# Mutating a minibinder against a phage integrase SAM-like domain

A proline just ahead of a run of lysines and arginines marks this site on the N-terminal phage integrase SAM-like domain-containing protein from Ligilactobacillus salivarius. Beside that loop lies a helix bearing valines and an isoleucine, edged with more lysines.

Target sequence: MSDIKAYTNKKGEKLYKFRIYVGLVDGKSKYVNRAGFRTKTEAKKAYQEVKFSAYQGEYRQESNLDVNLRTFGDLYDFWLKQYKNTVRGSSYYVIKKGLDKNVYPYLKNKQLKSITLIDCQNLINRLLKTNPGNYVILSVYTKKILQYAVTLKLISENPMNNVIKPRKKRHMEVTIIIAKKS

Starting binder, 64 residues in three helices: DDDSESSETTEAFNALLYELAEKAVDKNNDELLDKAMRLSFAFQNGDNSGAVFLEFFSLLERLD

Predicted complex (target, then binder):
Amino acid sequence: MSDIKAYTNKKGEKLYKFRIYVGLVDGKSKYVNRAGFRTKTEAKKAYQEVKFSAYQGEYRQESNLDVNLRTFGDLYDFWLKQYKNTVRGSSYYVIKKGLDKNVYPYLKNKQLKSITLIDCQNLINRLLKTNPGNYVILSVYTKKILQYAVTLKLISENPMNNVIKPRKKRHMEVTIIIAKKS
Amino acid sequence: DDDSESSETTEAFNALLYELAEKAVDKNNDELLDKAMRLSFAFQNGDNSGAVFLEFFSLLERLD
């Protein structure tokens, strides 16, 4: 990233900044300026996030939104950062491993607005074949991630809402099944 | 002891797990979802006991 510049603040600390072109608004070039990054890696991450937002062809002057999430993969990466802070470390790594292997490769490049009920049903059917022990948890976490897209107003409704699920069991039916196993 | 009985128990577990975990997501209840995940691992690691199923019933009843 040749556009990332080092500078020294008033305390003598070495920091990083960038200025990036984000498009034309009313015939004028618009730029986003960010500074105060402690590492070049932090600055590069922020630079790419702004560049991705500009690439989507929608400049959001009034929102000042720095992140533009278009694909499932983009949303997943963003969600993981938030999710890591809400759960135990062991739970985080187990879920991340399962999603990275079984969900991410198949949805990552799909645009969020284009994910259909059929896409979701196909995923569940694949999960049932390839990971029958975990397919329920993986399916439900996929719903959770797409619900986050609804919360962020990236999509209007969750395409997982109407997938075909295991038949509900009444507690009496399950009690009978358990008693047979005793 | 046969595959039919093992499959029936697994089907019952998956139905309860899906119900519990989906309710947790719908209510934005991350603690409950984590409990569902841990119960799923207990089941997969050979804990098919009634204690696992009783825990599921208890959690479901607290959700209304």

Every structure and binding outcome described here was computed, not measured. Below, residues numbered up to 64 belong to the binder, and all higher numbers belong to the target. Each variant was made from the current lead, initially the starting binder, and compared with it.

## Y18→F

Y18→F was predicted to hurt binding. In binder helix 1, Y18 lay against the target's V136, S139, V140, K165 and the loop proline, P166. Phenylalanine kept these neighbors except S139. Since the two rings differ only by a hydroxyl, the extra reach or polarity probably mattered, although no hydrogen bond was identified. Tyrosine stayed.

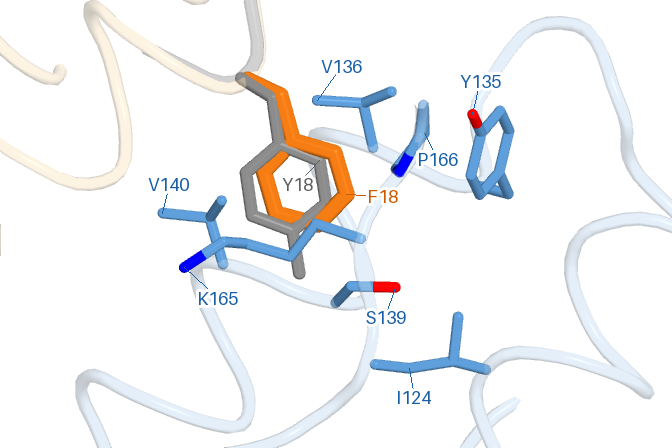
Y18→F near V136, S139, V140, K165 and P166, with the old side chain gray, the new one orange and target residues blue. These views use one predicted model apiece and draw its polar contacts as dashes; the discussion ignores those that don't recur across predictions.

## A15→Y

The predicted outcome for A15→Y, against the current lead, was a loss. This helix 1 alanine had rested against K169 in the target's basic loop. Tyrosine met K168, R170 and H171 instead. Elsewhere, A12 reached V174 and L16 reached H171, but E8 lost its salt bridge to K180. The large ring may have disturbed how the helix sat, and it was not kept.

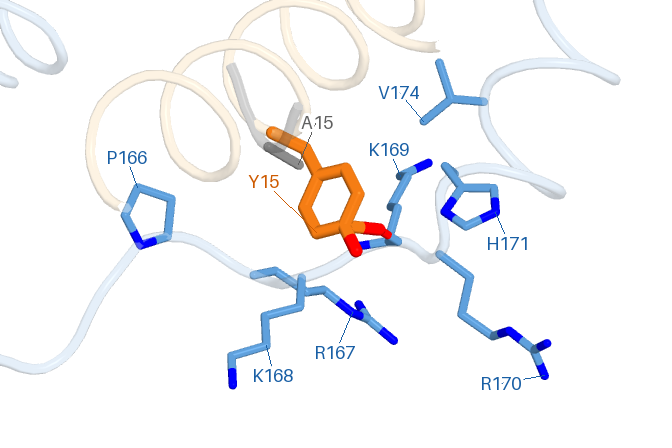
A15→Y beside the target stretch from P166 to H171, with V174.

## F53→Y

With F53→Y, computed affinity fell far below the current lead's. From helix 3, F53 had contacted the hydrophobic target pair V174 and I178, whereas tyrosine touched only I178. Y18 gained Y135, but E8 parted from I177 and K180, and L17 from V136. A hydroxyl is costly to bury without a partner, which could explain why so small a mutation unsettled distant contacts. Phenylalanine was retained.

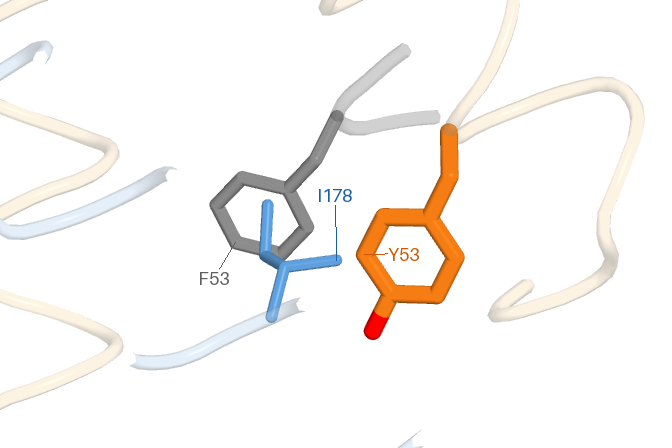
F53→Y next to target I178, with the old binder laid onto the new pose.

## E11→A + L16→A + Y18→V + E22→V

Predicted binding after E11→A + L16→A + Y18→V + E22→V was much weaker, and the variant could not be placed reliably on the target. All four positions lay in helix 1. E11 and L16 had only grazed K169 and V174, respectively, while Y18 had spanned the surface from V136 to P166 and E22 had formed salt bridges with K143 and K165. Losing the ring and that charge seemed the likeliest cause, but no mutation was isolated. The set was dropped.

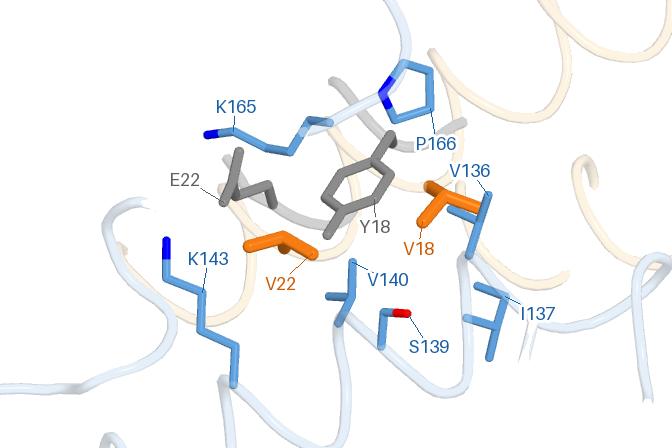
Y18→V and E22→V near V136, V140, K143, K165 and P166, with the variant laid onto the earlier design's pose.

## M37→L

The M37→L variant's affinity was estimated to be close to that of the current lead. Methionine in helix 2 nestled against the target's S91, I95 and I137, and leucine met the same residues. Either aliphatic side chain apparently served this largely hydrophobic patch. With nothing gained, methionine remained.

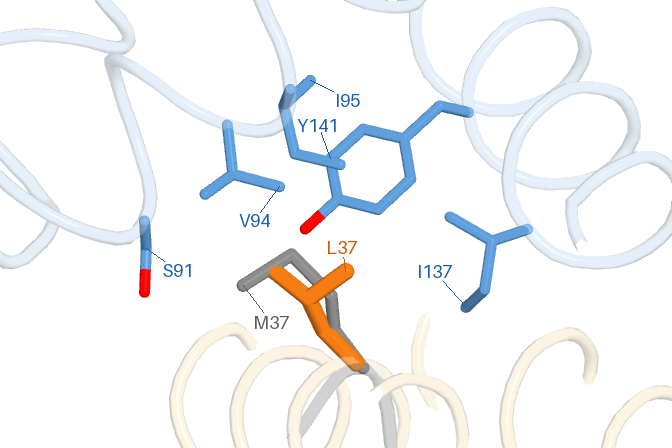
M37→L among target S91, V94, I95, I137 and Y141.

## T9→L

T9→L was predicted to help binding. Early in helix 1, threonine had only brushed the target's I177 and K181, while leucine settled against both. Its longer nonpolar side chain plausibly closed the gap, covering the isoleucine and the hydrocarbon stem of the lysine. This variant became the current lead.

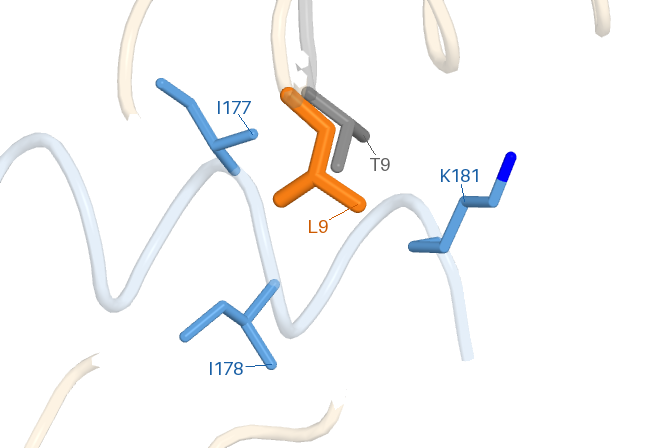
T9→L facing target I177, I178 and K181.

## S6→W + D26→W + L33→E + F57→D

For S6→W + D26→W + L33→E + F57→D, the computed outcome was a large loss, with no dependable binding arrangement. In helix 1, S6 had been marginally in touch with K181, and D26 had paired with K143. L33 in helix 2 had lain against Y141 and K144, and F57 in helix 3 against R170, H171 and V174.

The variant removed a salt bridge and put acids in place of two hydrophobic contact residues. Nearby positive charges may not have made up for the lost packing, though the blame could not be divided. None of these mutations was carried forward.

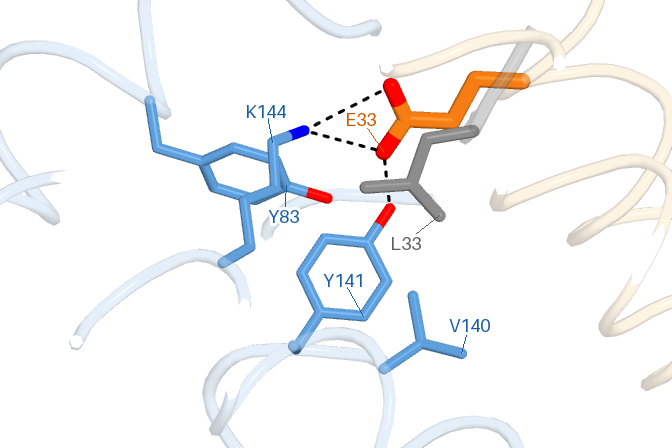
L33→E near target Y83, V140, Y141 and K144.

## A15→Y, revisited

When A15→Y was made in the current lead, modelled affinity decreased. Tyrosine now kept alanine's contact with K169 and added H171 and V174, while A12 reached I177 and L16 reached V174. However, the E8 salt bridge to K180 broke again, L9 left I177, and Y18 left P166. In both backgrounds, the ring seemed to gain its contacts at the expense of established ones. Alanine stayed.

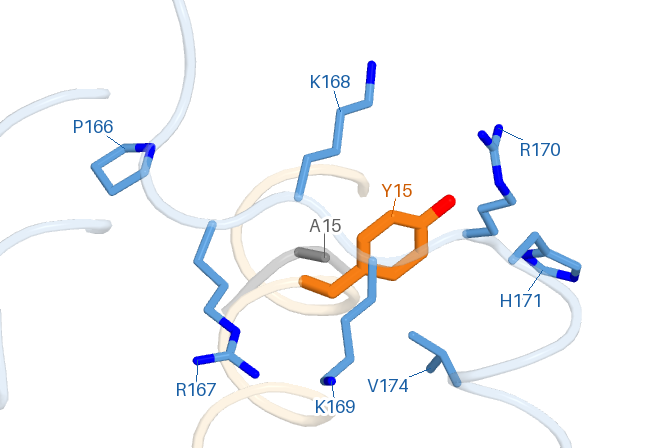
A15→Y alongside target residues P166 to H171 and V174.

## D2→E + L9→A + E22→P + V25→A

Binding after D2→E + L9→A + E22→P + V25→A was predicted to be far weaker. Position 2 had no lasting target contact as either acid. Further along helix 1, A9 only skimmed I177 and K181, and A25 hardly reached V140, where valine had met both V140 and K144. P22 touched V140 but gave up the salt bridges to K143 and K165.

The binder shifted, bringing A12 and L16 against V174 while separating Y18 from V140, E19 from K168 and D26 from K143. Proline tends to disrupt helices and may have compounded the lost packing and charge. The variant was discarded.

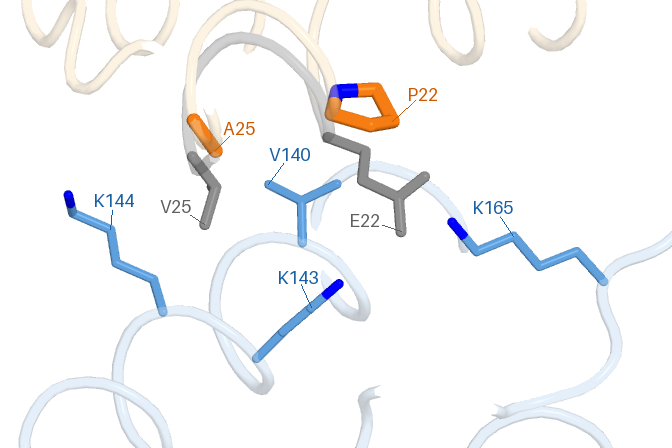
E22→P and V25→A opposite target V140, K143, K144 and K165.

## V25→Y

The V25→Y variant's affinity was estimated to be lower than the current lead's. Tyrosine kept valine's contacts with V140 and K144 and added K143. T10 and N14 picked up P132, but L17 lost I137, Y18 lost V140, and E19 lost K168. The ring may have been too bulky to let helix 1 lie properly along the hydrophobic surface, so valine remained.

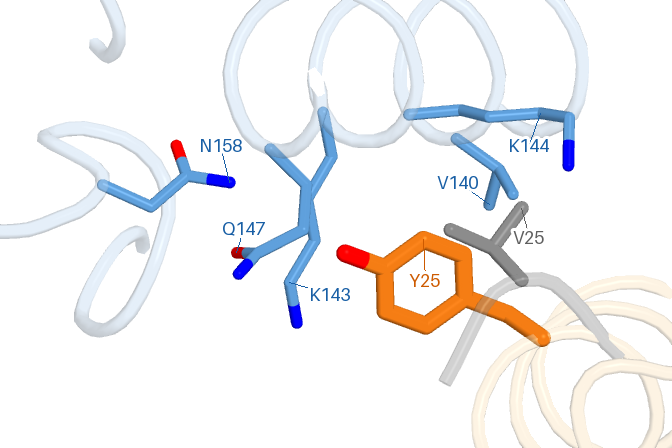
V25→Y near target V140, K143, K144, Q147 and N158.

## N14→H

N14→H made no appreciable difference to predicted binding. Asparagine and histidine both lay against the target's Y135 and V136 from helix 1. The position apparently had room for a small polar ring but drew no benefit from it, and asparagine was kept.

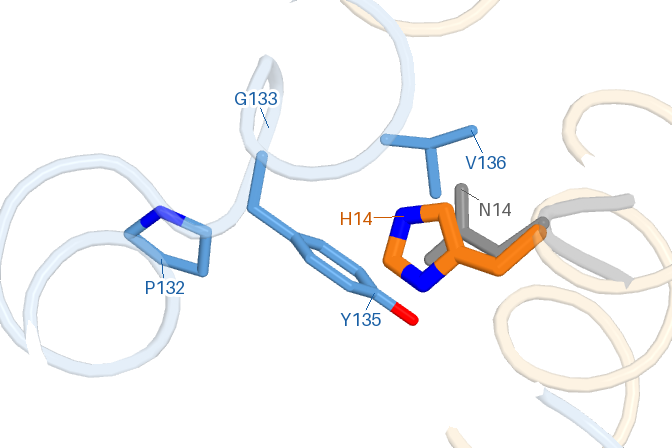
N14→H beside target P132, G133, Y135 and V136.

## L16→T + Y18→W + E22→D + R38→M

The computed outcome for L16→T + Y18→W + E22→D + R38→M was a wash. Position 16 stayed peripheral, near K169. Tryptophan kept the contacts that Y18 made in this lead and added I124, Y135 and S139. The shorter D22 preserved the salt bridges to K143 and K165 but lost glutamate's packing against them. In helix 2, M38 removed a positive charge near the target's R88.

Elsewhere, A15 gained P166 and S40 lost I137. Gains and losses may have cancelled, or each may have been small. The lead was unchanged.

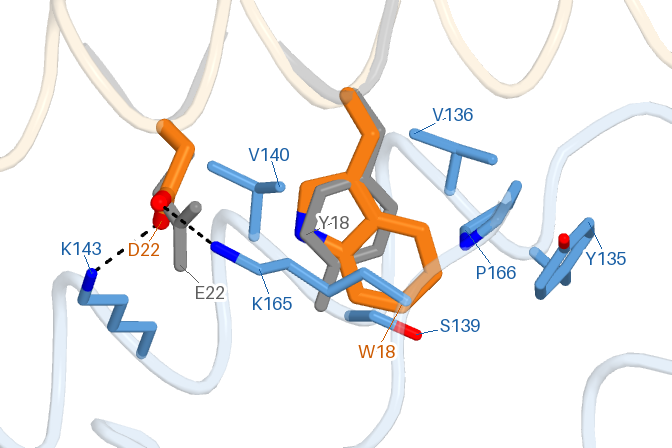
Y18→W and E22→D near target Y135, V136, S139, V140, K143, K165 and P166.

## R38→M

With R38→M alone, predicted affinity roughly matched the current lead's. Methionine removed the like-charge pairing with target R88 but made only a glancing contact with S91. The repulsion may have been mild, since flexible arginines can be screened by water. R38 stayed.

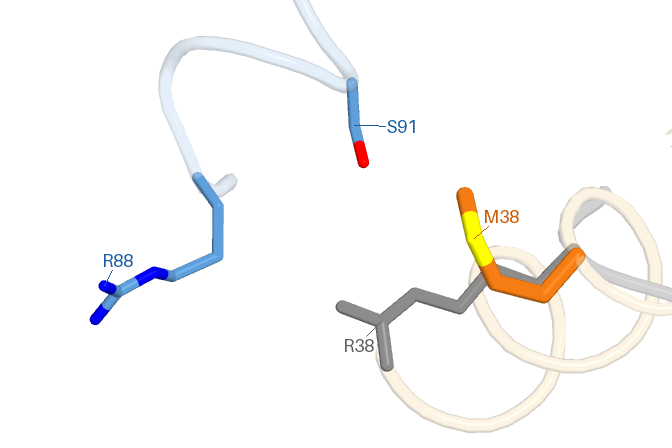
R38→M near target R88 and S91.

## Y18→W + S40→N + L54→R + F57→Y

Predicted binding after Y18→W + S40→N + L54→R + F57→Y was stronger. W18 kept V136, V140, K165 and P166 and extended to S139 and V163. In helix 2, N40 retained serine's contact with I137 and added hydrogen bonds to N134 and the backbone of G133. In helix 3, R54 gave up leucine's faint contact with H171, and Y57 kept H171 while losing R170 and V174.

Helix 1 also changed partners, with N14 and A15 moving to P166, A12 meeting K169, and E8 losing its salt bridge to K180. The broader ring and the new hydrogen bonds were plausible contributors, but neither was tested alone, and W18 had already appeared in a neutral combination. All four mutations entered the current lead.

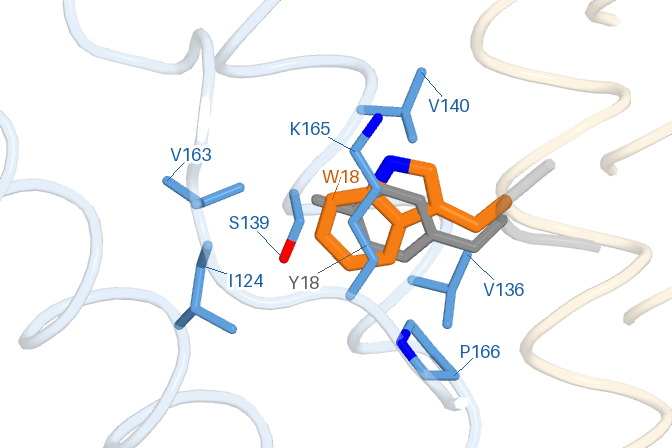
Y18→W among target I124, V136, S139, V140, V163, K165 and P166.

## Q44→N

The Q44→N variant's affinity was estimated to be about that of the current lead. From helix 2, both amides touched G133 and hydrogen-bonded to its backbone. Asparagine added a bond to N134, perhaps of little value with N40 already engaging that residue. Glutamine was retained.

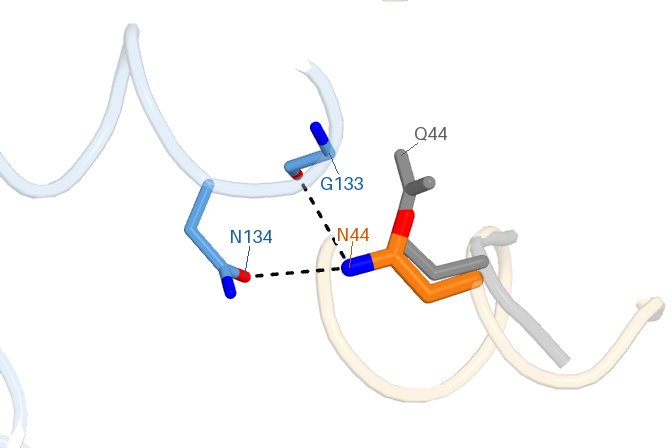
Q44→N beside target G133 and N134.

## E8→V

E8→V was predicted to hurt binding. Both side chains contacted I177 from helix 1, and the K180 salt bridge was already absent in this lead, so the local contacts did not explain the result. Further along, E11 exchanged its K169 salt bridge for contact with R167, and N14 and A15 left P166, although A12 gained V174 and E19 bonded to H171. Valine's weaker helix preference or the lost negative charge may have been responsible. Glutamate stayed.

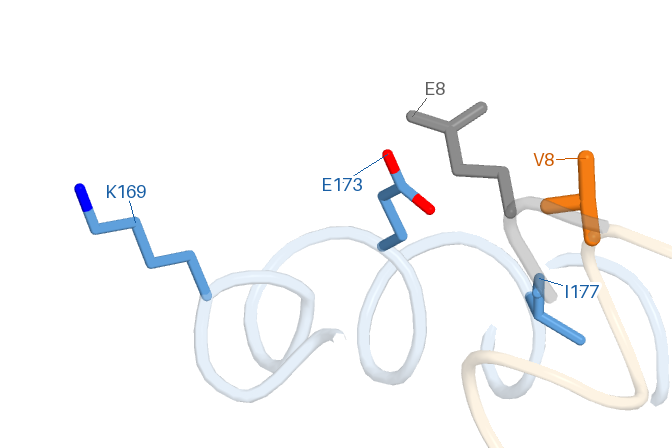
E8→V near target K169, E173 and I177.

## The resulting design

The best design overall carried T9→L + Y18→W + S40→N + L54→R + F57→Y. It was predicted to bind better than the starting binder, and its interface was modelled with confidence.

Final sequence: DDDSESSELTEAFNALLWELAEKAVDKNNDELLDKAMRLNFAFQNGDNSGAVFREFYSLLERLD

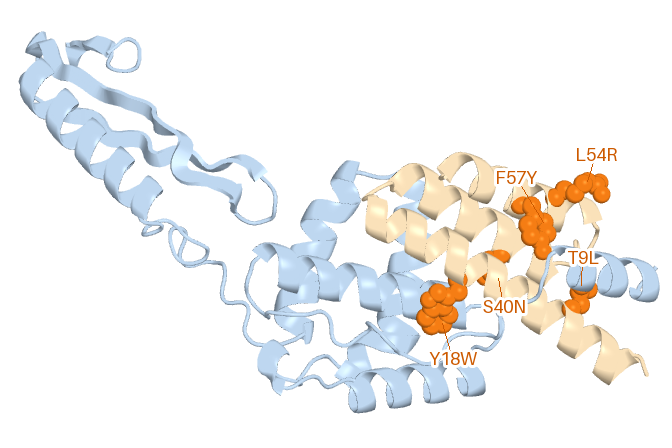
The whole final complex, with the target pale blue, the binder pale orange and the side chains that differ from the start as orange spheres.

## What this target wants from a binder

The predictions favored a large aromatic with a polar group, tyrosine or tryptophan, at binder position 18, between the target's V136, V140 and P166. Around it, L17, A21, V25, L33 and either methionine or leucine at 37 covered the hydrophobic surface. A second patch, formed by the target's V174, I177 and I178, suited leucine at 9 and phenylalanine at 53. L9 was the only predicted gain traced to a single mutation.

At the edges, the favored designs set acids against lysines: E22, for which aspartate appeared tolerable, faced K143 and K165, while D30 faced K144, E19 faced K168 and E11 faced K169. Glutamate was preferred to valine at 8. Amides at 40 and 44 supplied hydrogen bonds to the G133–N134 loop, and the substitutions tried at 14 and 38 mattered little.

The predictions argued against tyrosine at 15, 25 or 53 and phenylalanine at 18. They also disfavored combinations that removed the acid at 22, put proline in helix 1 or placed acids at 33 and 57. Extra contacts at one position were a poor guide when they displaced the rest of the interface.